# Side-chain replacements in an antibody Fv modelled against a Promicromonospora helix-turn-helix protein

## The starting design and its footprint

The starting design is an antibody Fv whose heavy-chain and light-chain loops both rest on a helix-turn-helix protein from Promicromonospora. Every structure and outcome here comes from prediction, and nothing has been measured. Numbering is sequential along each chain.

Target sequence, possibly a single domain: MSDGQLRRMTGSEVWCAREALGLERSDLGRLLGNRAEIVRDWERGKLNVPFRVREQMDELEAITAKEVERLTADLRQMPQPVVVVYSDKEPQPPAVARFGVRWWRTVAARAAGNVPGTRIGTTSEIDSIGHES

Starting design: VH: QVQLQESGAEVMKPGASVKISCKATGYTLTIYIIEWVKQRPGHGLEWIGEILPSDGETYYNEKFKGKATFTADTSSNTAYMQLSSLTSEDSAVYYCARGRSFIDYWGQGTTLTVSS VL: DIELTQSPATLSVTPGDSVSLSCRASQSVLTLLHWYQQKSHESPRLLIKYANKLESGIPSRFSGSGSGTDFTLSINSVETEDFGMYFCQQTLIPPFTFGGGTKLEIK

This is the structural model for those sequences.
């Protein structure tokens, strides 16, 4: 009976979930069809959070978790596991462009935590490391 | 057994108003969203909007603002949609449905015919 | 509004054929895309939720795939009870629009 009625997320719950996913307000806004200012107003309590946002945030977490699983599996198959991360100024794979470079760093960090010895770096950082080995 | 029972078919004159009921049985109305959907031959399905019966908050497709009004009576476990200023374009089958994101149960539909 | 374009509009097949129905969104809907079946003179019923999750009680010959803008409903070995209309719906951004539908009919 603890879930007998629908309840909106609080602004703080949205804020914490967004930060845990590594999404900037502009990223979350774009993904949910809202401006960054609307997301800010939800988080600060100026606007009620729409009731459907809870399921949308849960789905974003599920998507993120699946990407972490996929990356973890890939890293386990590599003799020297490495993850490339990106800046806003360089071309990004479609998923990174869609969710954002900060989100991808969150995914990378979670996957690296699952596979000890994983190195994380930019393309140039990884090229330098590969040259030394 | 979850069921949404809509009120019966209506034949109305242009300019009138009609109120369609949607009685929920097998669950408590306030634990799901009630969606309203219009279906005309050749036009497929149109989302009219939704109501959260626990607090009465409504969201309307902009196309139906001023046309449709949703209410809910939690004591009778029944949701309602009123359509105002009827025209022939309002002739359709109207469904109530329940969900939280996807729709898992649909009413049987209410046929509305608007004719002069 | 997010437009969902379903293709083909009509698909004529013989029972036993395997088919795929397309739903394309005008912008990303993540995985919040659901599939419904509507048989003649009946209300719609849910088949697939969240792009690829089969609803309880739906035969395993139905499956869904896709994310973002391109989604597919697949029916492996169509049965006579499968003929009817198929609609997709997105529930990310209001209004929560439906596709125009695909009619699956006997050849």

The heavy chain covers target Phe51 and Arg52 and reaches the N-terminal loop around Leu6 and Arg8. Heavy-chain Glu35 and Glu50 form salt bridges with target Arg52, while heavy-chain Ile33 and light-chain Phe96 lie against it. The light chain follows the helical surface bearing target Glu55, Gln56 and Glu59, with light-chain Leu30 meeting target Leu60 and Phe99.

Each variant is built on, and compared with, the best design so far, called the working design.

## The N-terminal loop and the hydrophobic contacts

The first variant, heavy-chain Thr30Ala with Asp55Glu, comes out far behind in the prediction. Originally Thr30 only grazes target Gln5 and Leu6, and Asp55 grazes target Arg8. The replacements remove a hydroxyl and lengthen an acid, and the variant has no reliable modelled pose. Such faint contacts do not explain so large a loss.

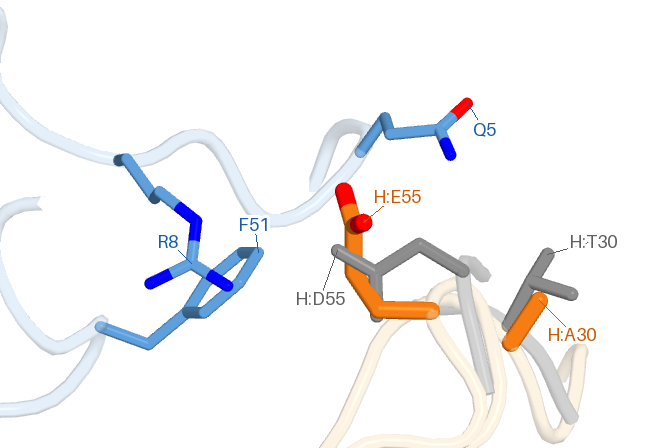
Heavy-chain Asp55Glu and Thr30Ala near target Gln5, Arg8 and Phe51, with old side chains in gray, new ones in orange and target residues in blue. The close-ups each come from a single predicted structure, whose polar contacts are dashed; only those that persist from model to model count as bonds in the text.

Heavy-chain Arg100Leu with light-chain Leu30Phe also falls far behind. Arg100 in CDR-H3 normally lies against target Leu6, and Leu30 in CDR-L1 against target Leu60 and Phe99. The new complex is too uncertain to read, so either the lost charge or the bulkier ring could be responsible.

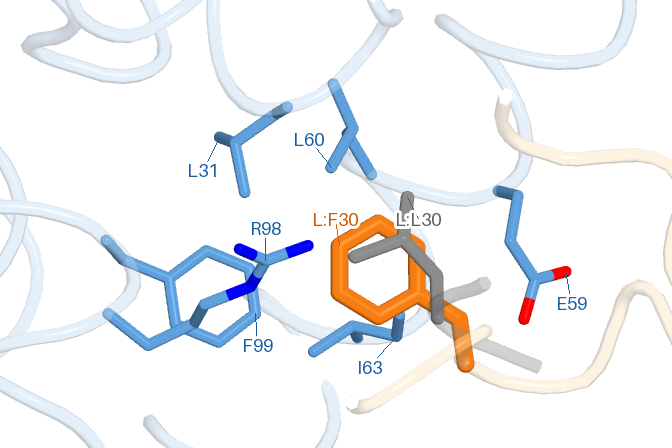
Light-chain Leu30Phe among target Leu31, Glu59, Leu60, Ile63, Arg98 and Phe99.

Combining heavy-chain Arg100Met and Ser101Asn with light-chain Leu30Ile puts the design far behind in the prediction. Methionine keeps much of arginine's length without its charge, and isoleucine branches closer to the backbone than leucine. Asparagine enlarges position 101, whose backbone hydrogen-bonds to target Arg52 and Glu55. No dependable pose emerges, and the effects cannot be separated.

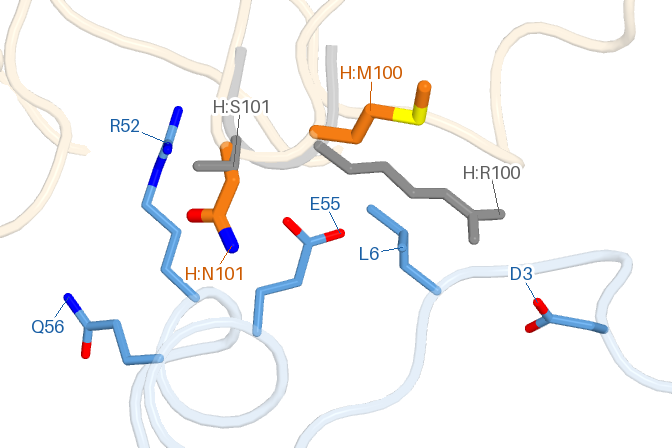
Heavy-chain Arg100Met and Ser101Asn, laid onto the earlier design's pose, with target Asp3, Leu6, Arg52, Glu55 and Gln56.

Light-chain Leu92Asp, on its own, comes out far behind. This CDR-L3 leucine touches target Leu32 and Gln56 and makes a backbone hydrogen bond to the latter. The variant cannot be placed reliably. Aspartate could in principle keep the backbone bond, so the likelier cost is putting a charge into a greasy contact.

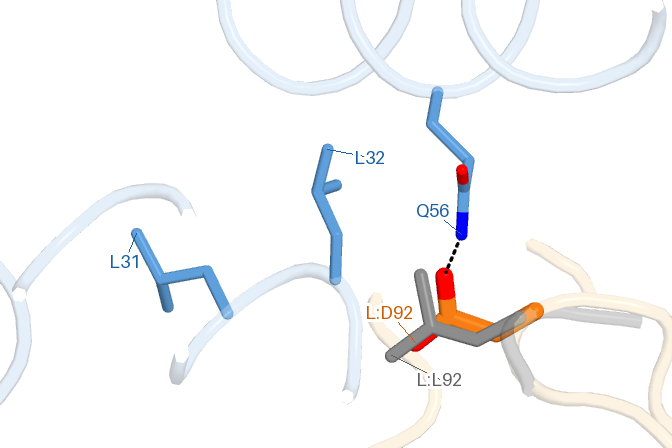
Light-chain Leu92Asp beside target Leu31, Leu32 and Gln56.

With heavy-chain Thr30Leu and Ser101Ala plus light-chain Phe96Asn, the prediction is again far behind the working design. Thr30 is peripheral, but Ser101 and Phe96 both adjoin target Arg52. Removing the hydroxyl and the aromatic ring may leave that region poorly supported, although the uncertain pose prevents a firm explanation.

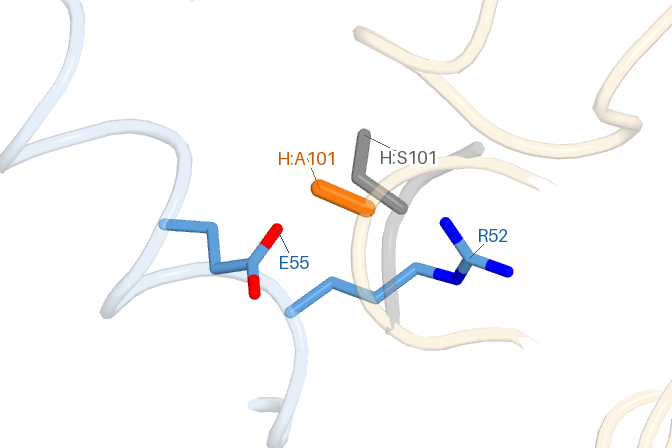
Heavy-chain Ser101Ala, laid onto the earlier design's pose, with target Arg52 and Glu55.

## The helical face around Arg52 and Glu55

Heavy-chain Arg100Lys with light-chain Thr31Ser comes out level in the prediction and is not carried forward. Lys100 makes a backbone hydrogen bond to target Arg52, where arginine's contact was with target Leu6. Ser31 keeps the hydrogen bond to target Glu59 but gives up target Ile63, which light-chain Leu30 now reaches. Light-chain Leu92 loses touch with target Leu32. Preserving the positive charge and the hydroxyl plausibly explains the tolerance.

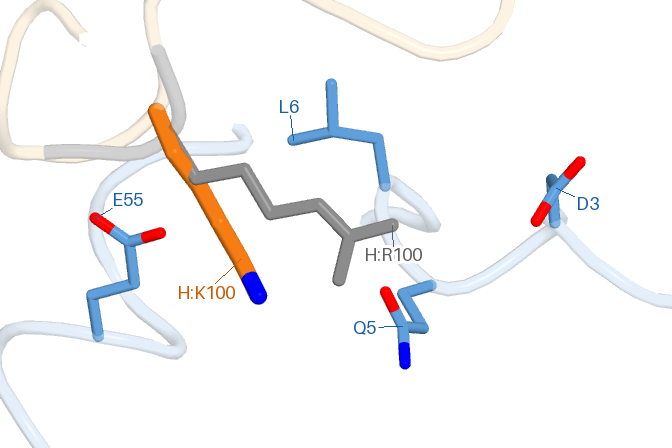
Heavy-chain Arg100Lys with target Asp3, Gln5, Leu6 and Glu55.

A variant carrying light-chain Tyr50Phe, Thr91Gln and Phe96Pro lands far behind. It removes the CDR-L2 hydroxyl that bonds to target Glu55, enlarges a residue that brushes target Arg52 and Gln56, and takes away the aromatic ring beside Arg52. Any of these could account for the absence of a credible pose.

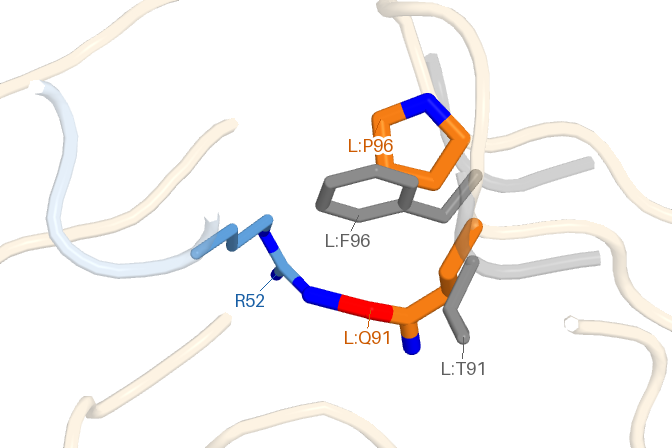
Light-chain Thr91Gln and Phe96Pro beside target Arg52.

Heavy-chain Leu52Ile and Arg100Glu, together with light-chain Leu30Val, also trail far behind in the prediction. The two leucines, which cover target Phe51 and the Leu60/Phe99 patch respectively, become beta-branched. Position 100 reverses its charge near acidic target Asp3 and Glu55. Repulsion is plausible, but no trustworthy pose is available to show it.

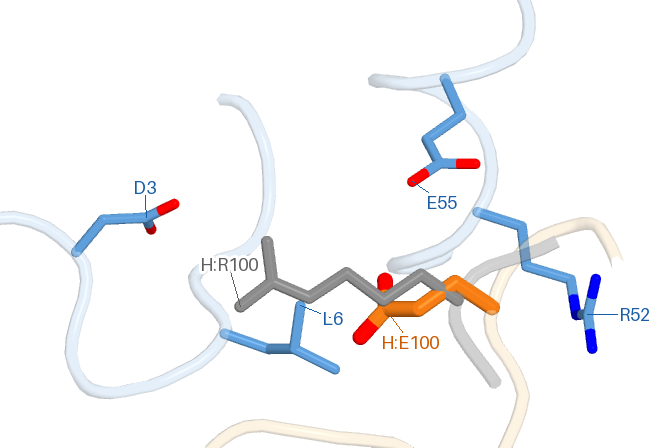
Heavy-chain Arg100Glu, laid onto the earlier design's pose, with target Asp3, Leu6, Arg52 and Glu55.

Heavy-chain Arg100Val alone comes out behind. Valine is short and uncharged, may not reach target Leu6 as arginine does, and leaves the pose unresolved. Taken with the leucine, methionine, glutamate and lysine variants, this suggests that the position prefers a long, positively charged side chain.

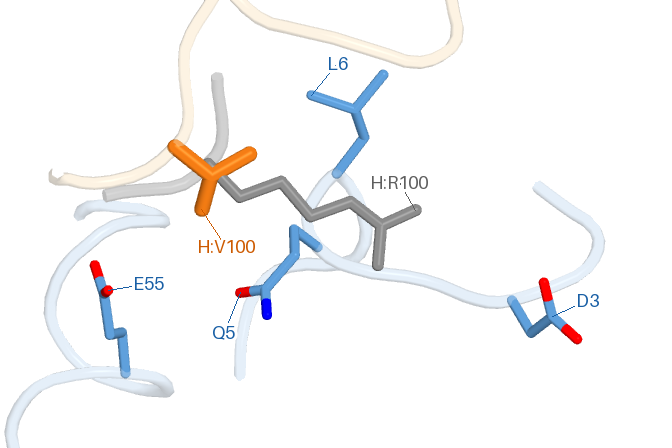
Heavy-chain Arg100Val with target Asp3, Gln5, Leu6 and Glu55.

## CDR-H1, CDR-H2 and the rim

Heavy-chain Ile31Ser and Ile33Leu with light-chain Ser28Asp come out far ahead in the prediction, and all three enter the working design. Position 31 gives up its contact with target Gly4 and now only skims Gln5 and Leu6. Leu33 covers target Phe51 and Arg52 as isoleucine did. Asp28 turns a glancing contact with target Arg98 into a salt bridge, and heavy-chain Arg100 gains another with target Glu55. Better charge pairing is a likely contributor, though no replacement is isolated.

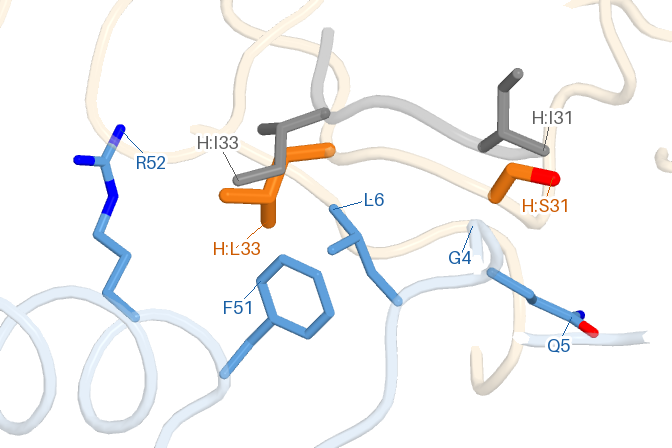
Heavy-chain Ile31Ser and Ile33Leu with target Gly4, Gln5, Leu6, Phe51 and Arg52.

Heavy-chain Tyr32Arg with Leu52Ser makes no real difference to the prediction and is set aside. Tyr32 has no lasting target contact, whereas arginine forms a salt bridge with target Asp3. Ser52 still touches target Phe51, and heavy-chain Leu33 now reaches target Leu6. An exposed ion pair on a terminal loop may be worth little, or the smaller residue at 52 may offset it.

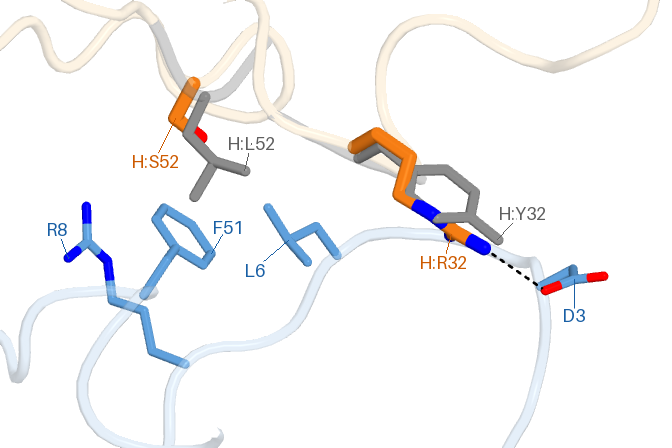
Heavy-chain Tyr32Arg and Leu52Ser with target Asp3, Leu6, Arg8 and Phe51.

Heavy-chain Tyr32Phe, Leu52Ser and Ser101Asp together finish about even, leaving the working design unchanged. Phe32 grazes target Leu6, which heavy-chain Leu33 also contacts, and Ser52 stays against target Phe51. Asp101 retains serine's backbone bond to target Arg52 and its contact with Glu55, adding a salt bridge to Arg52. However, heavy-chain Arg100 loses its bridge to Glu55, so the ion pairs may simply cancel.

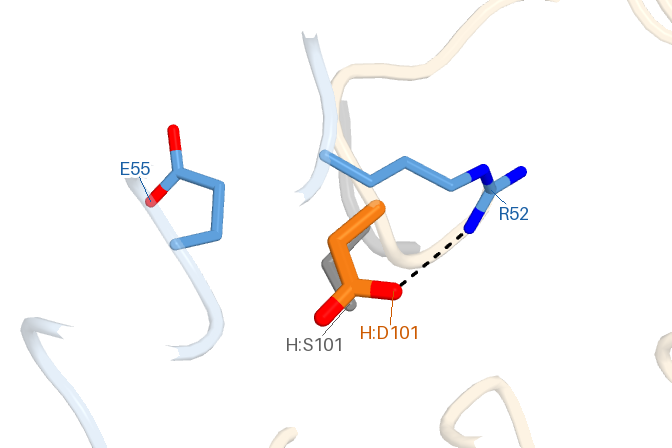
Heavy-chain Ser101Asp beside target Arg52 and Glu55.

## The light-chain loops and the Phe51 patch

Light-chain Leu30Pro with Thr91Tyr comes out far behind in the prediction. Proline shortens the side chain that meets target Leu60 and Phe99 and constrains the loop. Tyrosine adds bulk where threonine only brushes target Arg52 and Gln56. Lost packing and crowding are both possible, but the pose is too doubtful to distinguish them.

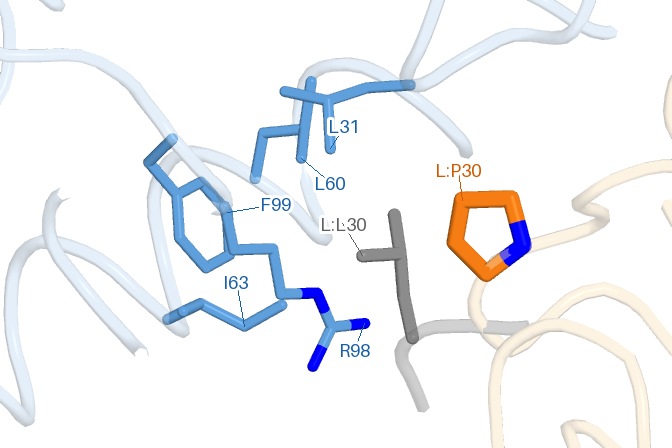
Light-chain Leu30Pro among target Leu31, Leu60, Ile63, Arg98 and Phe99.

The single replacement light-chain Ile93Gln comes out ahead and is kept. Glutamine preserves isoleucine's contacts with target Leu32 and Gly33 while hydrogen-bonding to the backbone of target Arg30 and Leu31. These residues end a helix, where backbone carbonyls often lack partners. The gain probably comes from an amide that can satisfy them without sacrificing packing.

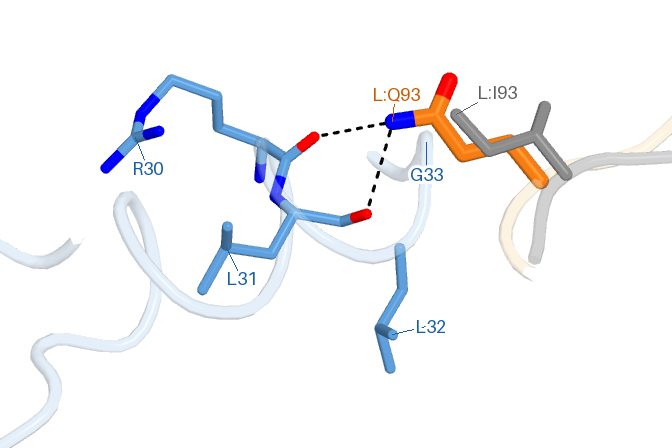
Light-chain Ile93Gln with target Arg30, Leu31, Leu32 and Gly33.

Heavy-chain Ser54Ile with light-chain Thr31Gly and Tyr50Arg moves ahead in the prediction and becomes the working design. Arg50 replaces tyrosine's hydrogen bond to target Glu55 with a salt bridge. Gly31 bonds to target Glu59 through its backbone, where threonine used its side chain. Ile54 lightly touches target Leu6, whereas serine had no steady partner. Light-chain Leu32 now contacts Glu55, and heavy-chain Ser101 bonds to Glu55 through its side chain instead of its backbone. Closer engagement of this acidic face may explain the shared gain.

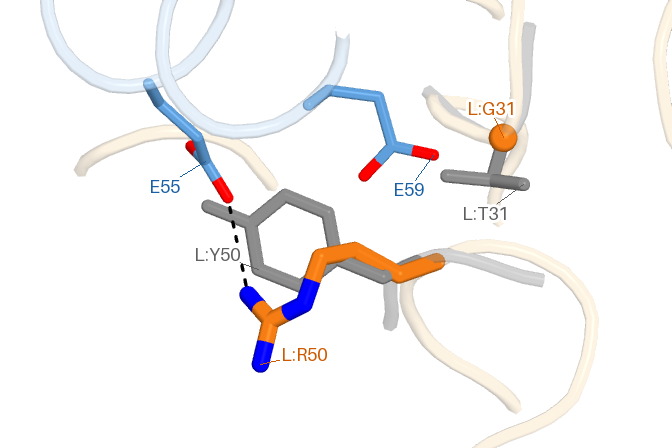
Light-chain Tyr50Arg and Thr31Gly with target Glu55 and Glu59.

Heavy-chain Leu52Ala with light-chain Pro94Leu also comes out ahead, and both are retained. Alanine stays against target Phe51, and heavy-chain Ile54 joins it, perhaps using the vacated space. Where Pro94 only skimmed target Leu32, Leu94 lies against target Arg52. That arginine loses its salt bridges to heavy-chain Glu35 and Glu50 and its bond to the heavy-chain Ser101 backbone. The added nonpolar packing appears to outweigh these losses, though neither replacement is tested alone.

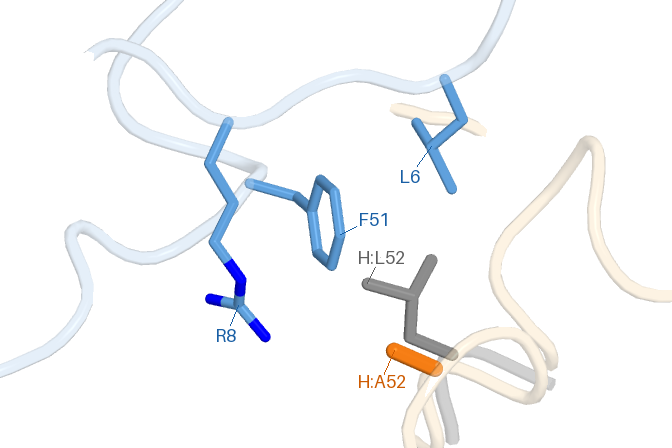
Heavy-chain Leu52Ala with target Leu6, Arg8 and Phe51.

## The resulting complex

This last working design is the best overall, far ahead of the start in the prediction and with a confidently modelled interface. It carries heavy-chain Ile31Ser, Ile33Leu, Leu52Ala and Ser54Ile, and light-chain Ser28Asp, Thr31Gly, Tyr50Arg, Ile93Gln and Pro94Leu.

Final design: VH: QVQLQESGAEVMKPGASVKISCKATGYTLTSYLIEWVKQRPGHGLEWIGEIAPIDGETYYNEKFKGKATFTADTSSNTAYMQLSSLTSEDSAVYYCARGRSFIDYWGQGTTLTVSS VL: DIELTQSPATLSVTPGDSVSLSCRASQDVLGLLHWYQQKSHESPRLLIKRANKLESGIPSRFSGSGSGTDFTLSINSVETEDFGMYFCQQTLQLPFTFGGGTKLEIK

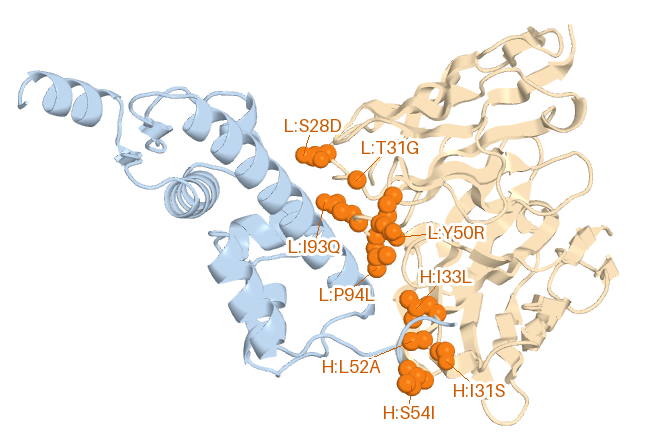
The whole final complex, with the target in pale blue, the binder in pale orange and side chains that differ from the start as orange spheres.

## What this target wants from a binder

The predictions favor nonpolar cover over target Phe51, from heavy-chain Leu33, Ala52 and Ile54, and along target Arg52, from light-chain Leu94 and Phe96. They also favor leucine at light-chain 92, beside target Gln56, and at light-chain 30, against target Leu60, Ile63 and Phe99. Every variant altering Leu30 falls far behind, although always with other replacements present.

At the edges, the favored design pairs acids with target arginines: light-chain Asp28 with Arg98, and heavy-chain Asp55 and Glu57 with Arg8. Light-chain Gln93 supplies an amide to the target backbone at Arg30 and Leu31. The target's acidic face takes hydrogen bonds at Glu55 from heavy-chain Ser101 and at Glu59 from the light-chain Gly31 backbone. Heavy-chain 100 is best kept long and basic, and its arginine ends up against target Leu6 and bonded to the Gly4 backbone. Light-chain Arg50 belongs to a favored combination, but its salt bridge is not among the final contacts.

The predictions argue most directly against an acid at light-chain 92 and a short nonpolar residue at heavy-chain 100. More tentatively, they disfavor enlarging light-chain Thr91, removing the ring of light-chain Phe96 or replacing heavy-chain Thr30. An added salt bridge does not by itself ensure better predicted binding.